# Minibinder mutations at a helical face of YajD

The binder covers a surface formed by the N-terminal helices of YajD, a putative HNH nuclease from Bacillota, and by a neighbouring stretch from the middle of its chain. This surface combines nonpolar side chains with several lysines and arginines. The 81-residue minibinder meets it with two helices and the loop between them.

Target sequence: MKIVKAFYKTTRWLKKRERILRRDEYLCQECKRFGKSTTAQTVHHIHPLEDHPEYGYENWNLISLCNPCHGSMHDRTTDELTEIGKRWKERASPPLVENSN

Starting binder sequence: SIMFRYLIYFLKANIKNPEDIVAKDFYIFGSALKEEGEYEAAARFFSLYNLISNGESVKEIIKKAKILIDFLKELIKKEEQ

Co-folded model of the target and the binder:
Amino acid sequence: MKIVKAFYKTTRWLKKRERILRRDEYLCQECKRFGKSTTAQTVHHIHPLEDHPEYGYENWNLISLCNPCHGSMHDRTTDELTEIGKRWKERASPPLVENSN
Amino acid sequence: SIMFRYLIYFLKANIKNPEDIVAKDFYIFGSALKEEGEYEAAARFFSLYNLISNGESVKEIIKKAKILIDFLKELIKKEEQ
Repeated sequence: MKIVKAFYKTTRWLKKRERILRRDEYLCQECKRFGKSTTAQTVHHIHPLEDHPEYGYENWNLISLCNPCHGSMHDRTTDELTEIGKRWKERASPPLVENSN
Repeated sequence: SIMFRYLIYFLKANIKNPEDIVAKDFYIFGSALKEEGEYEAAARFFSLYNLISNGESVKEIIKKAKILIDFLKELIKKEEQ
């Protein structure tokens, strides 16, 4: 989809990506859960962009991952969330915020 | 149409944080829309690109972005009929 590719090329996304990497100290957040320090290579949407475009720029919906952990979030054949991906989704919720508008 | 929903939330993000508005992003989406055959939506994104590039006020850019959101919502409604 041309629009999804365009989304990832925008300056708005690239700036957000860098903010999330800095928040995460450039470390993979899945590896960190197991006491490992692995450099992050991508920023991942916990709730998939295709299902929740409204969460696309939300800090709580974004985590830094290394490429292996990023690849482990979705089944390559079905594109469904794996158990690891589902656990991240269960931990991530929209905050109750007074200024979400 | 997921495509129009992506664009609505991009526009909403720019309205919420207008200090992060970048003209090139509107050109990028205008080009993608043109490749998809959505010529009127593309023209509206290119128009915003031009206004931002020419130093149009933030207030006017937000106004036109809100109008574009409404236009995209109307396109979604037509697709669902």

In the starting complex, binder helix 1 runs from the target's Met1 and Ile3 past Pro53 to Arg12. The binder's loop lies near target Thr11, Arg12 and Arg19, and helix 2 returns along target Thr10 and Ala6 to Lys2.

Every structure and effect described here comes from computational prediction, and none is measured. Each design carries one mutation and is compared with the parent, the best binder up to that point.

## 1. Arg5Tyr

With Arg5Tyr in helix 1, the binder is predicted to bind much more tightly. The arginine only grazes target Pro53, whereas the tyrosine rests against it. Aromatic rings stack well on proline, which probably contributes, and removing a positive charge may also help near a basic surface. The salt bridge from binder Asp20 to target Arg19 is lost. This design becomes the parent.

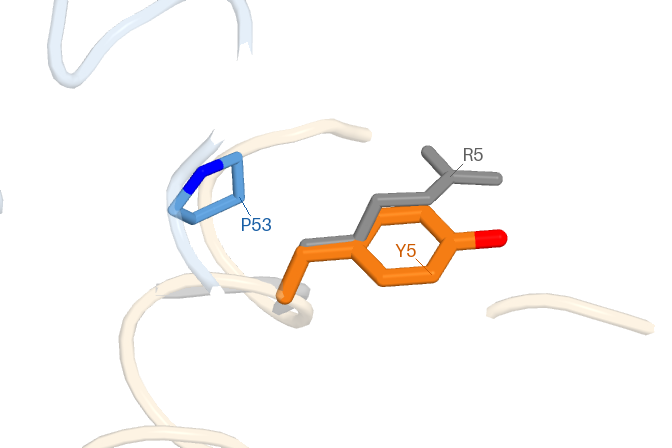
Arg5Tyr beside target Pro53, with the old side chain in gray, the new one in orange and target residues in blue. In every panel, a dashed line is a polar contact in that particular model; the text follows the consensus of the predictions, so the two can differ.

## 2. Tyr6Ile

Predicted affinity rises with Tyr6Ile, at the next position in helix 1. The tyrosine spreads across target Met1, Ile3, Val4, Leu49, Glu50 and Pro53. Isoleucine keeps Ile3 and Leu49, gives up the others and reaches Phe7. Elsewhere, binder Ala13 gains a backbone hydrogen bond to target Arg12, and binder Asp20 recovers its bridge to Arg19.

A compact, branched side chain may fit this nonpolar patch better and let the whole helix settle, even though it touches less of the target. Ile6 is carried forward with Tyr5 as the new parent.

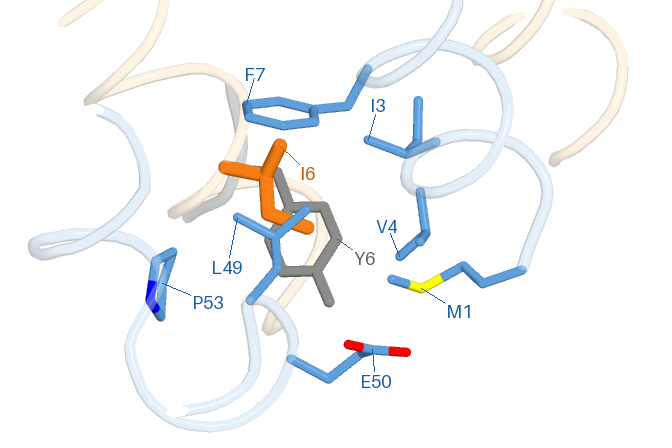
Tyr6Ile among target Met1, Ile3, Val4, Phe7, Leu49, Glu50 and Pro53.

## 3. Leu7Ile

Leu7Ile in helix 1 is predicted to be neutral. Both isomers lie against target Ile3, so moving the branch point preserves the hydrophobic contact and apparently adds nothing. The parent keeps Leu7.

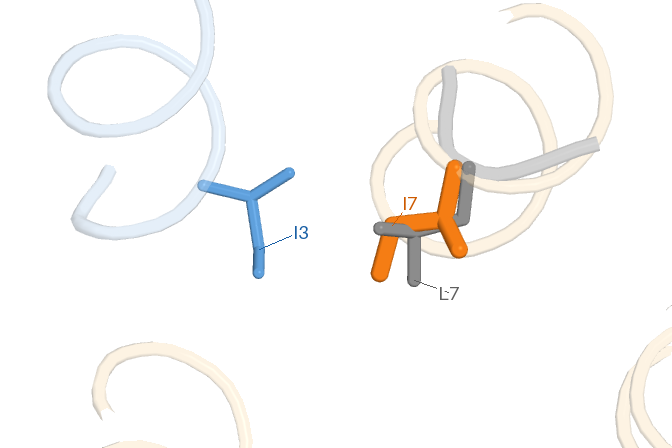
Leu7Ile next to target Ile3.

## 4. Ile2Ser

Ile2Ser, at the start of helix 1, leaves predicted affinity about the same. Isoleucine contacts target Met1, Glu50 and Pro53, while the small, polar serine just brushes Glu50. Binder Asp20 also loses its bridge to target Arg19. The contacts at this helix tip seem to contribute little, perhaps because chain ends tend to be mobile and exposed. The mutation is not kept.

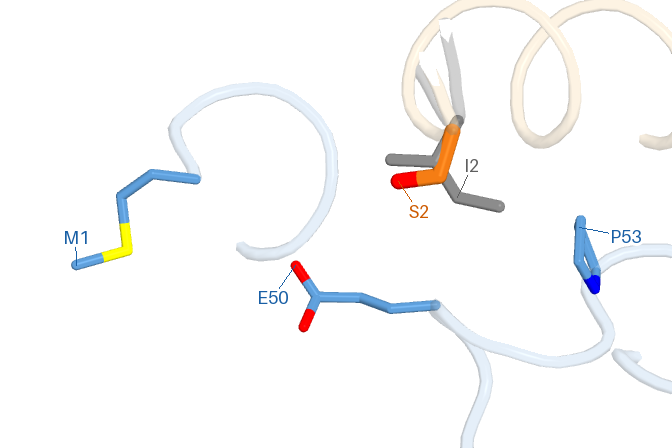
Ile2Ser with target Met1, Glu50 and Pro53.

## 5. Glu35Asp

The helix 2 mutation Glu35Asp has no clear effect on predicted binding. Glutamate both touches target Lys2 and forms a salt bridge with it. Aspartate, a methylene shorter, stays in contact but no longer makes the bridge. Exposed ion pairs compete with water and are often worth little, which may be the case here. Glu35 stays.

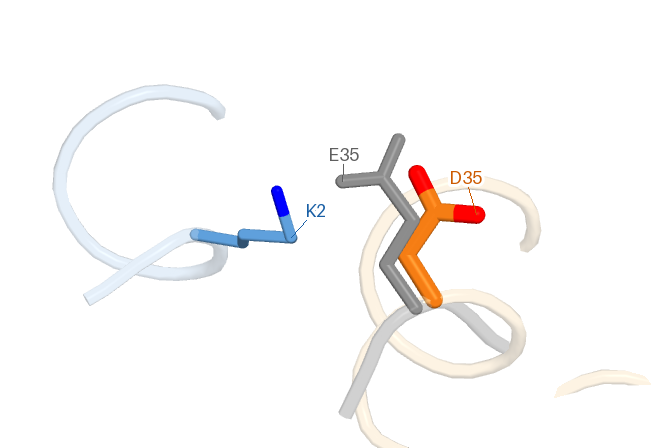
Glu35Asp beside target Lys2.

## 6. Asn14Arg

Asn14Arg, at the end of helix 1, is predicted to impair binding severely. In the parent, the asparagine sits against target Arg12 and hydrogen bonds to it. The mutant complex cannot be placed reliably, so its contacts cannot be interpreted. A long, positive side chain could plausibly both crowd and repel Arg12. The design is set aside.

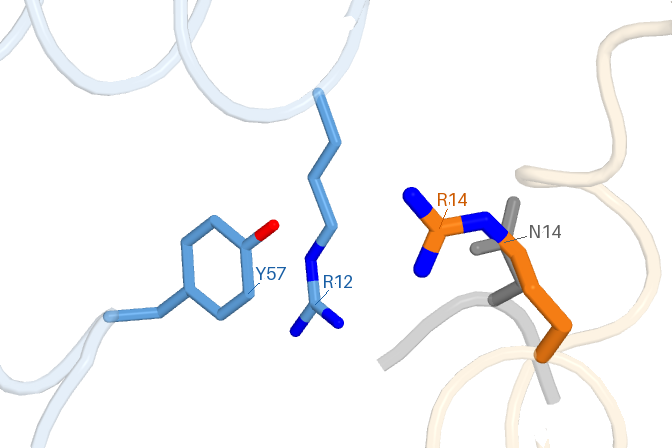
Asn14Arg with target Arg12 and Tyr57.

## 7. Asn14Leu

With Asn14Leu, predicted affinity is essentially unchanged. Leucine is close to asparagine in size and still lies against target Arg12, though it cannot make the side-chain hydrogen bond. Binder Ala13 and Asn17 lose their backbone hydrogen bonds to Arg12, and binder Asp20 loses a salt bridge to target Lys15 while coming into contact with Arg12.

Nonpolar contact with the arginine may compensate, or these polar links may be individually weak. The parent retains Asn14.

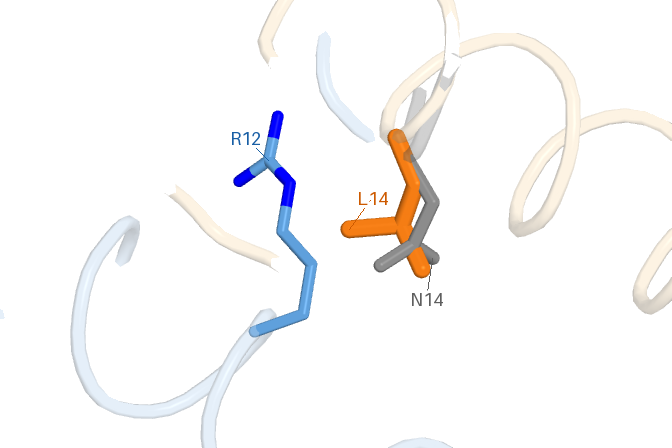
Asn14Leu next to target Arg12.

## 8. Asn14Trp

The Asn14Trp design is predicted to bind more weakly. Where asparagine holds target Arg12 closely, tryptophan makes only glancing contact. Binder Asp25 gains a hydrogen bond to target Thr11, but the Asn17 backbone bond to Arg12 and the Asp20 bridge to Lys15 disappear.

Leucine loses those same links without penalty, so the likelier cause is that the bulky indole fits poorly beside Arg12. Together, the variants suggest that position 14 suits a modest, uncharged side chain. Asn14 remains.

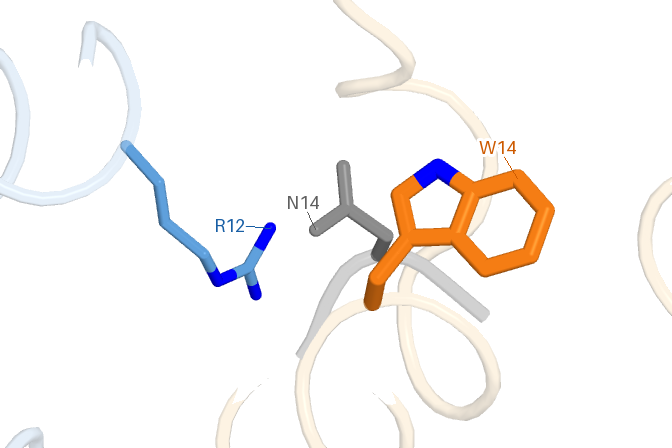
Asn14Trp next to target Arg12.

## 9. Ile2Met

Predicted binding holds steady with Ile2Met. The flexible methionine keeps isoleucine's contacts with target Met1 and Glu50 but not Pro53. As with serine, the result suggests that this helix tip is permissive. The parent is unchanged.

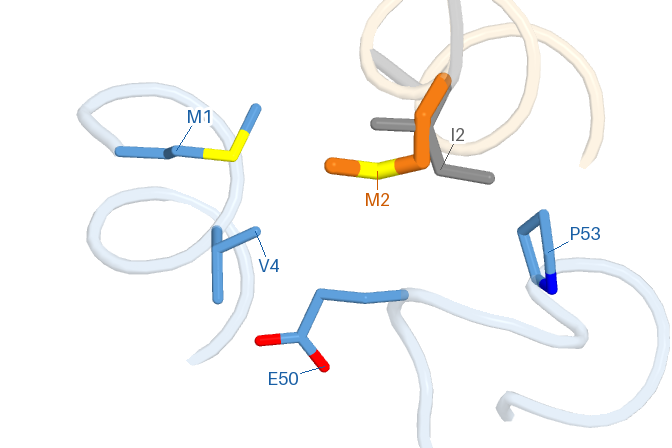
Ile2Met with target Met1, Val4, Glu50 and Pro53.

## 10. Asn17Asp

In the binder's loop, Asn17Asp is predicted to make little difference. Both residues hydrogen bond to target Arg12 through their backbone, an interaction that needs no particular side chain. The added negative charge might seem suited to this basic region, but it forms no salt bridge. Asn17 is retained.

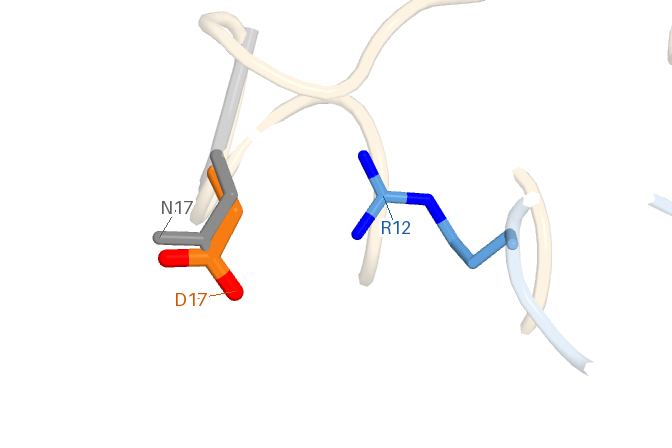
Asn17Asp beside target Arg12.

## 11. Ile6Phe

Predicted affinity falls sharply with Ile6Phe. Phenylalanine keeps target Ile3 and Leu49, loses Phe7 and extends toward Val4, Glu50 and Pro53, much as the original tyrosine does. Other contacts along helix 1 give way: binder Ile2 leaves Glu50, Tyr5 leaves Pro53, and Ala13 loses its backbone hydrogen bond to Arg12.

Both aromatic residues fare worse than isoleucine here, which points to shape and not simply the tyrosine hydroxyl. A ring may wedge the helix out of its preferred position. The parent keeps Ile6.

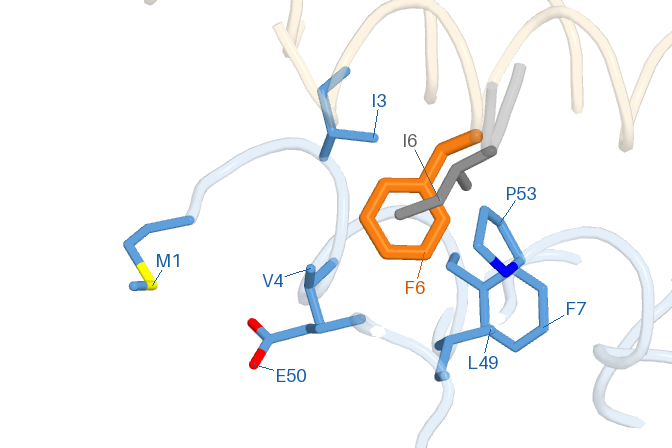
Ile6Phe among target Met1, Ile3, Val4, Phe7, Leu49, Glu50 and Pro53.

## 12. Phe29Ile

Phe29Ile in helix 2 neither raises nor lowers predicted affinity appreciably. The ring spans target Ile3, Ala6, Phe7 and Thr10, while isoleucine reaches only Thr10. Binder Phe10 gains contact with Thr10, and Asp25 gains a hydrogen bond to Thr11. Meanwhile, binder Ile28 leaves Thr10, Ala32 leaves Ile3, and Asp20 loses its bridge to Arg19.

The gains may offset some losses, but the contacts do not fully explain this tolerance. Phe29 stays.

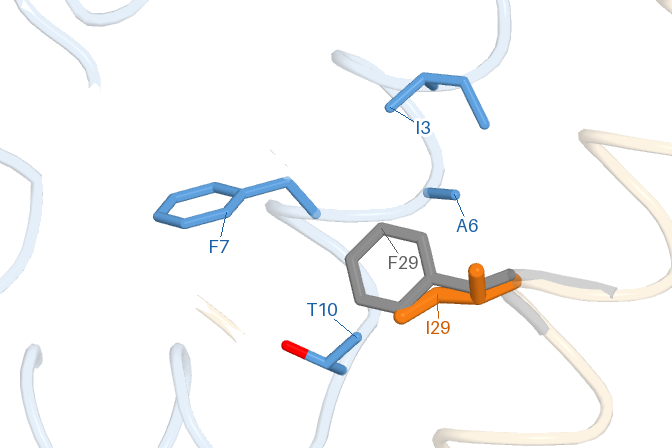
Phe29Ile with target Ile3, Ala6, Phe7 and Thr10.

## 13. Leu33Asn

A helical turn further on, Leu33Asn is predicted to be strongly deleterious. Leucine nestles against target Ile3, which asparagine hardly reaches. Binder Ile6 also loses target Leu49, and the links from binder Asn17 to Arg12 and Asp20 to Lys15 break.

Target Ile3 is surrounded by nonpolar side chains from both binder helices, and a polar amide probably disrupts that cluster. Asparagine's low helix propensity may add to the cost. The mutation is discarded.

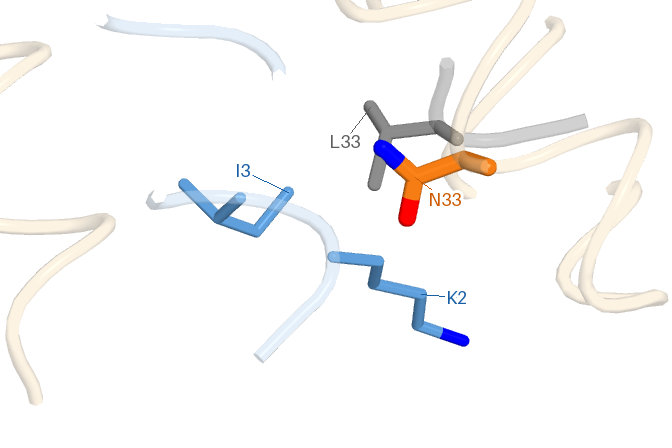
Leu33Asn near target Lys2 and Ile3, with the old binder superimposed on the new pose.

## 14. Phe29His

The Phe29His design is predicted to bind about as tightly as the parent. The smaller, more polar ring keeps target Ala6 and Thr10 but loses Ile3 and Phe7. Binder Ile6 loses Phe7 too, so that contact alone is unlikely to explain isoleucine's advantage at position 6.

All the residues tried at position 29 touch Thr10, and reaching further appears optional. The parent keeps phenylalanine.

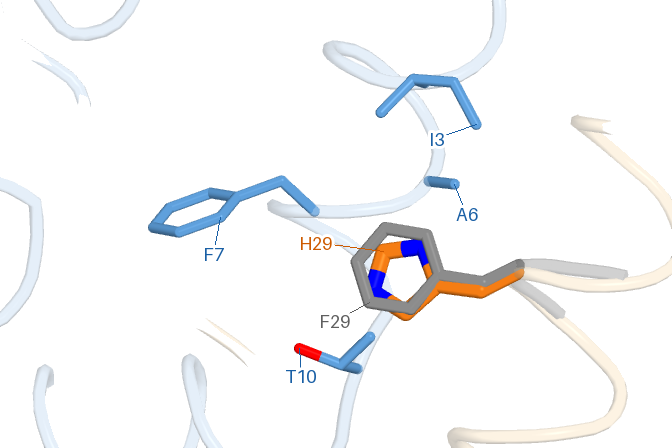
Phe29His with target Ile3, Ala6, Phe7 and Thr10.

## 15. Val22Phe

Val22Phe, in the loop, is neutral for predicted binding. Valine touches target Thr11, and the larger phenylalanine also reaches Lys15. Binder Asp20 loses its bridge to that lysine, and binder Ile6 loses target Phe7. There seems to be room for a ring at this polar edge, but no net benefit. Val22 is retained.

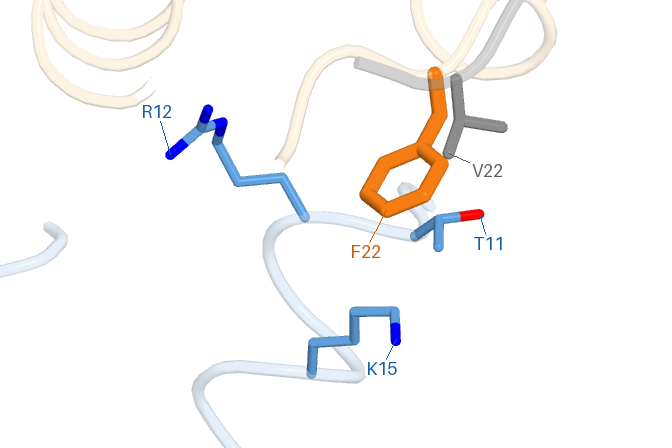
Val22Phe with target Thr11, Arg12 and Lys15.

## 16. Asp20Arg

Reversing a loop charge with Asp20Arg leaves predicted affinity much as it is. Aspartate forms salt bridges with target Lys15 and Arg19. Arginine loses these and brings its positive charge close to Arg12 and Arg19. It also makes contact with Arg12 and the target's C-terminal Asn101, to which binder Asn17 now hydrogen bonds.

The new contacts may balance the repulsion, and water may screen charges on this loop. The result agrees with earlier designs that lose an Asp20 bridge at no predicted cost. The mutation is not carried forward.

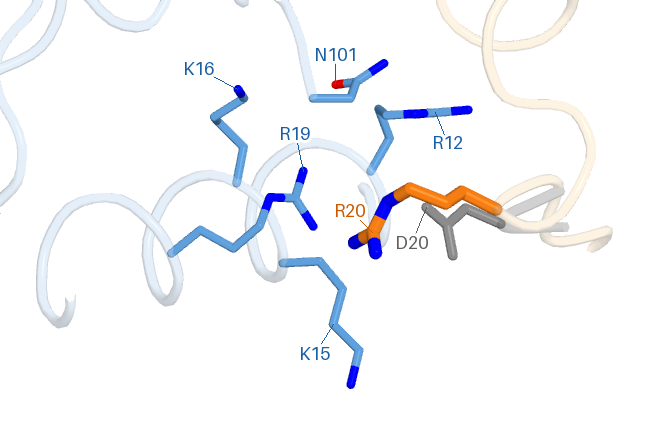
Asp20Arg with target Arg12, Lys15, Lys16, Arg19 and Asn101.

## The resulting binder

The best binder overall is design 2, which carries Arg5Tyr and Tyr6Ile. It is predicted to bind much more tightly than the starting binder, and its interface is modelled with confidence.

Final binder sequence: SIMFYILIYFLKANIKNPEDIVAKDFYIFGSALKEEGEYEAAARFFSLYNLISNGESVKEIIKKAKILIDFLKELIKKEEQ

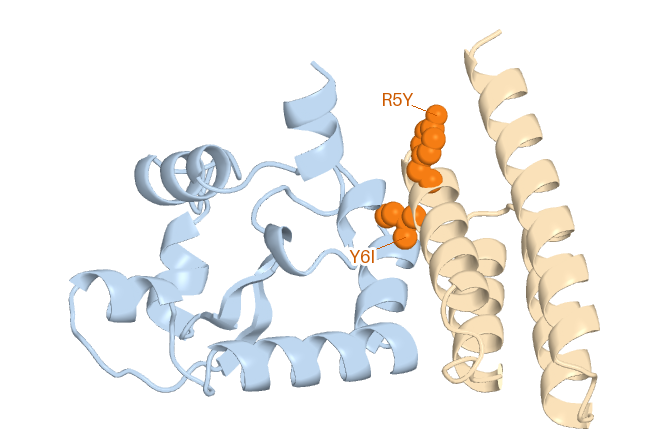
The final complex, with the target in pale blue, the binder in pale orange and the mutated side chains, Tyr5 and Ile6, as orange spheres.

## What the target wants from a binder

The predictions favor a well-fitted hydrophobic cluster around target Ile3 and Leu49, with an aromatic ring against nearby Pro53. On the binder, that means tyrosine over arginine at position 5, a compact aliphatic residue such as isoleucine at 6, and a nonpolar residue such as leucine at 33. Beside target Arg12, they favor a modest, uncharged side chain at binder position 14, either asparagine or leucine.

Binder positions 2, 7, 17, 20, 22, 29 and 35 tolerate the mutations tried, although those at 7, 17 and 35 are conservative. The salt bridges from Asp20 and Glu35 appear individually dispensable, and touching more target residues does not in itself raise predicted affinity. The predictions argue against an aromatic ring at position 6, a small polar residue such as asparagine at 33, and a bulky or positively charged side chain at 14.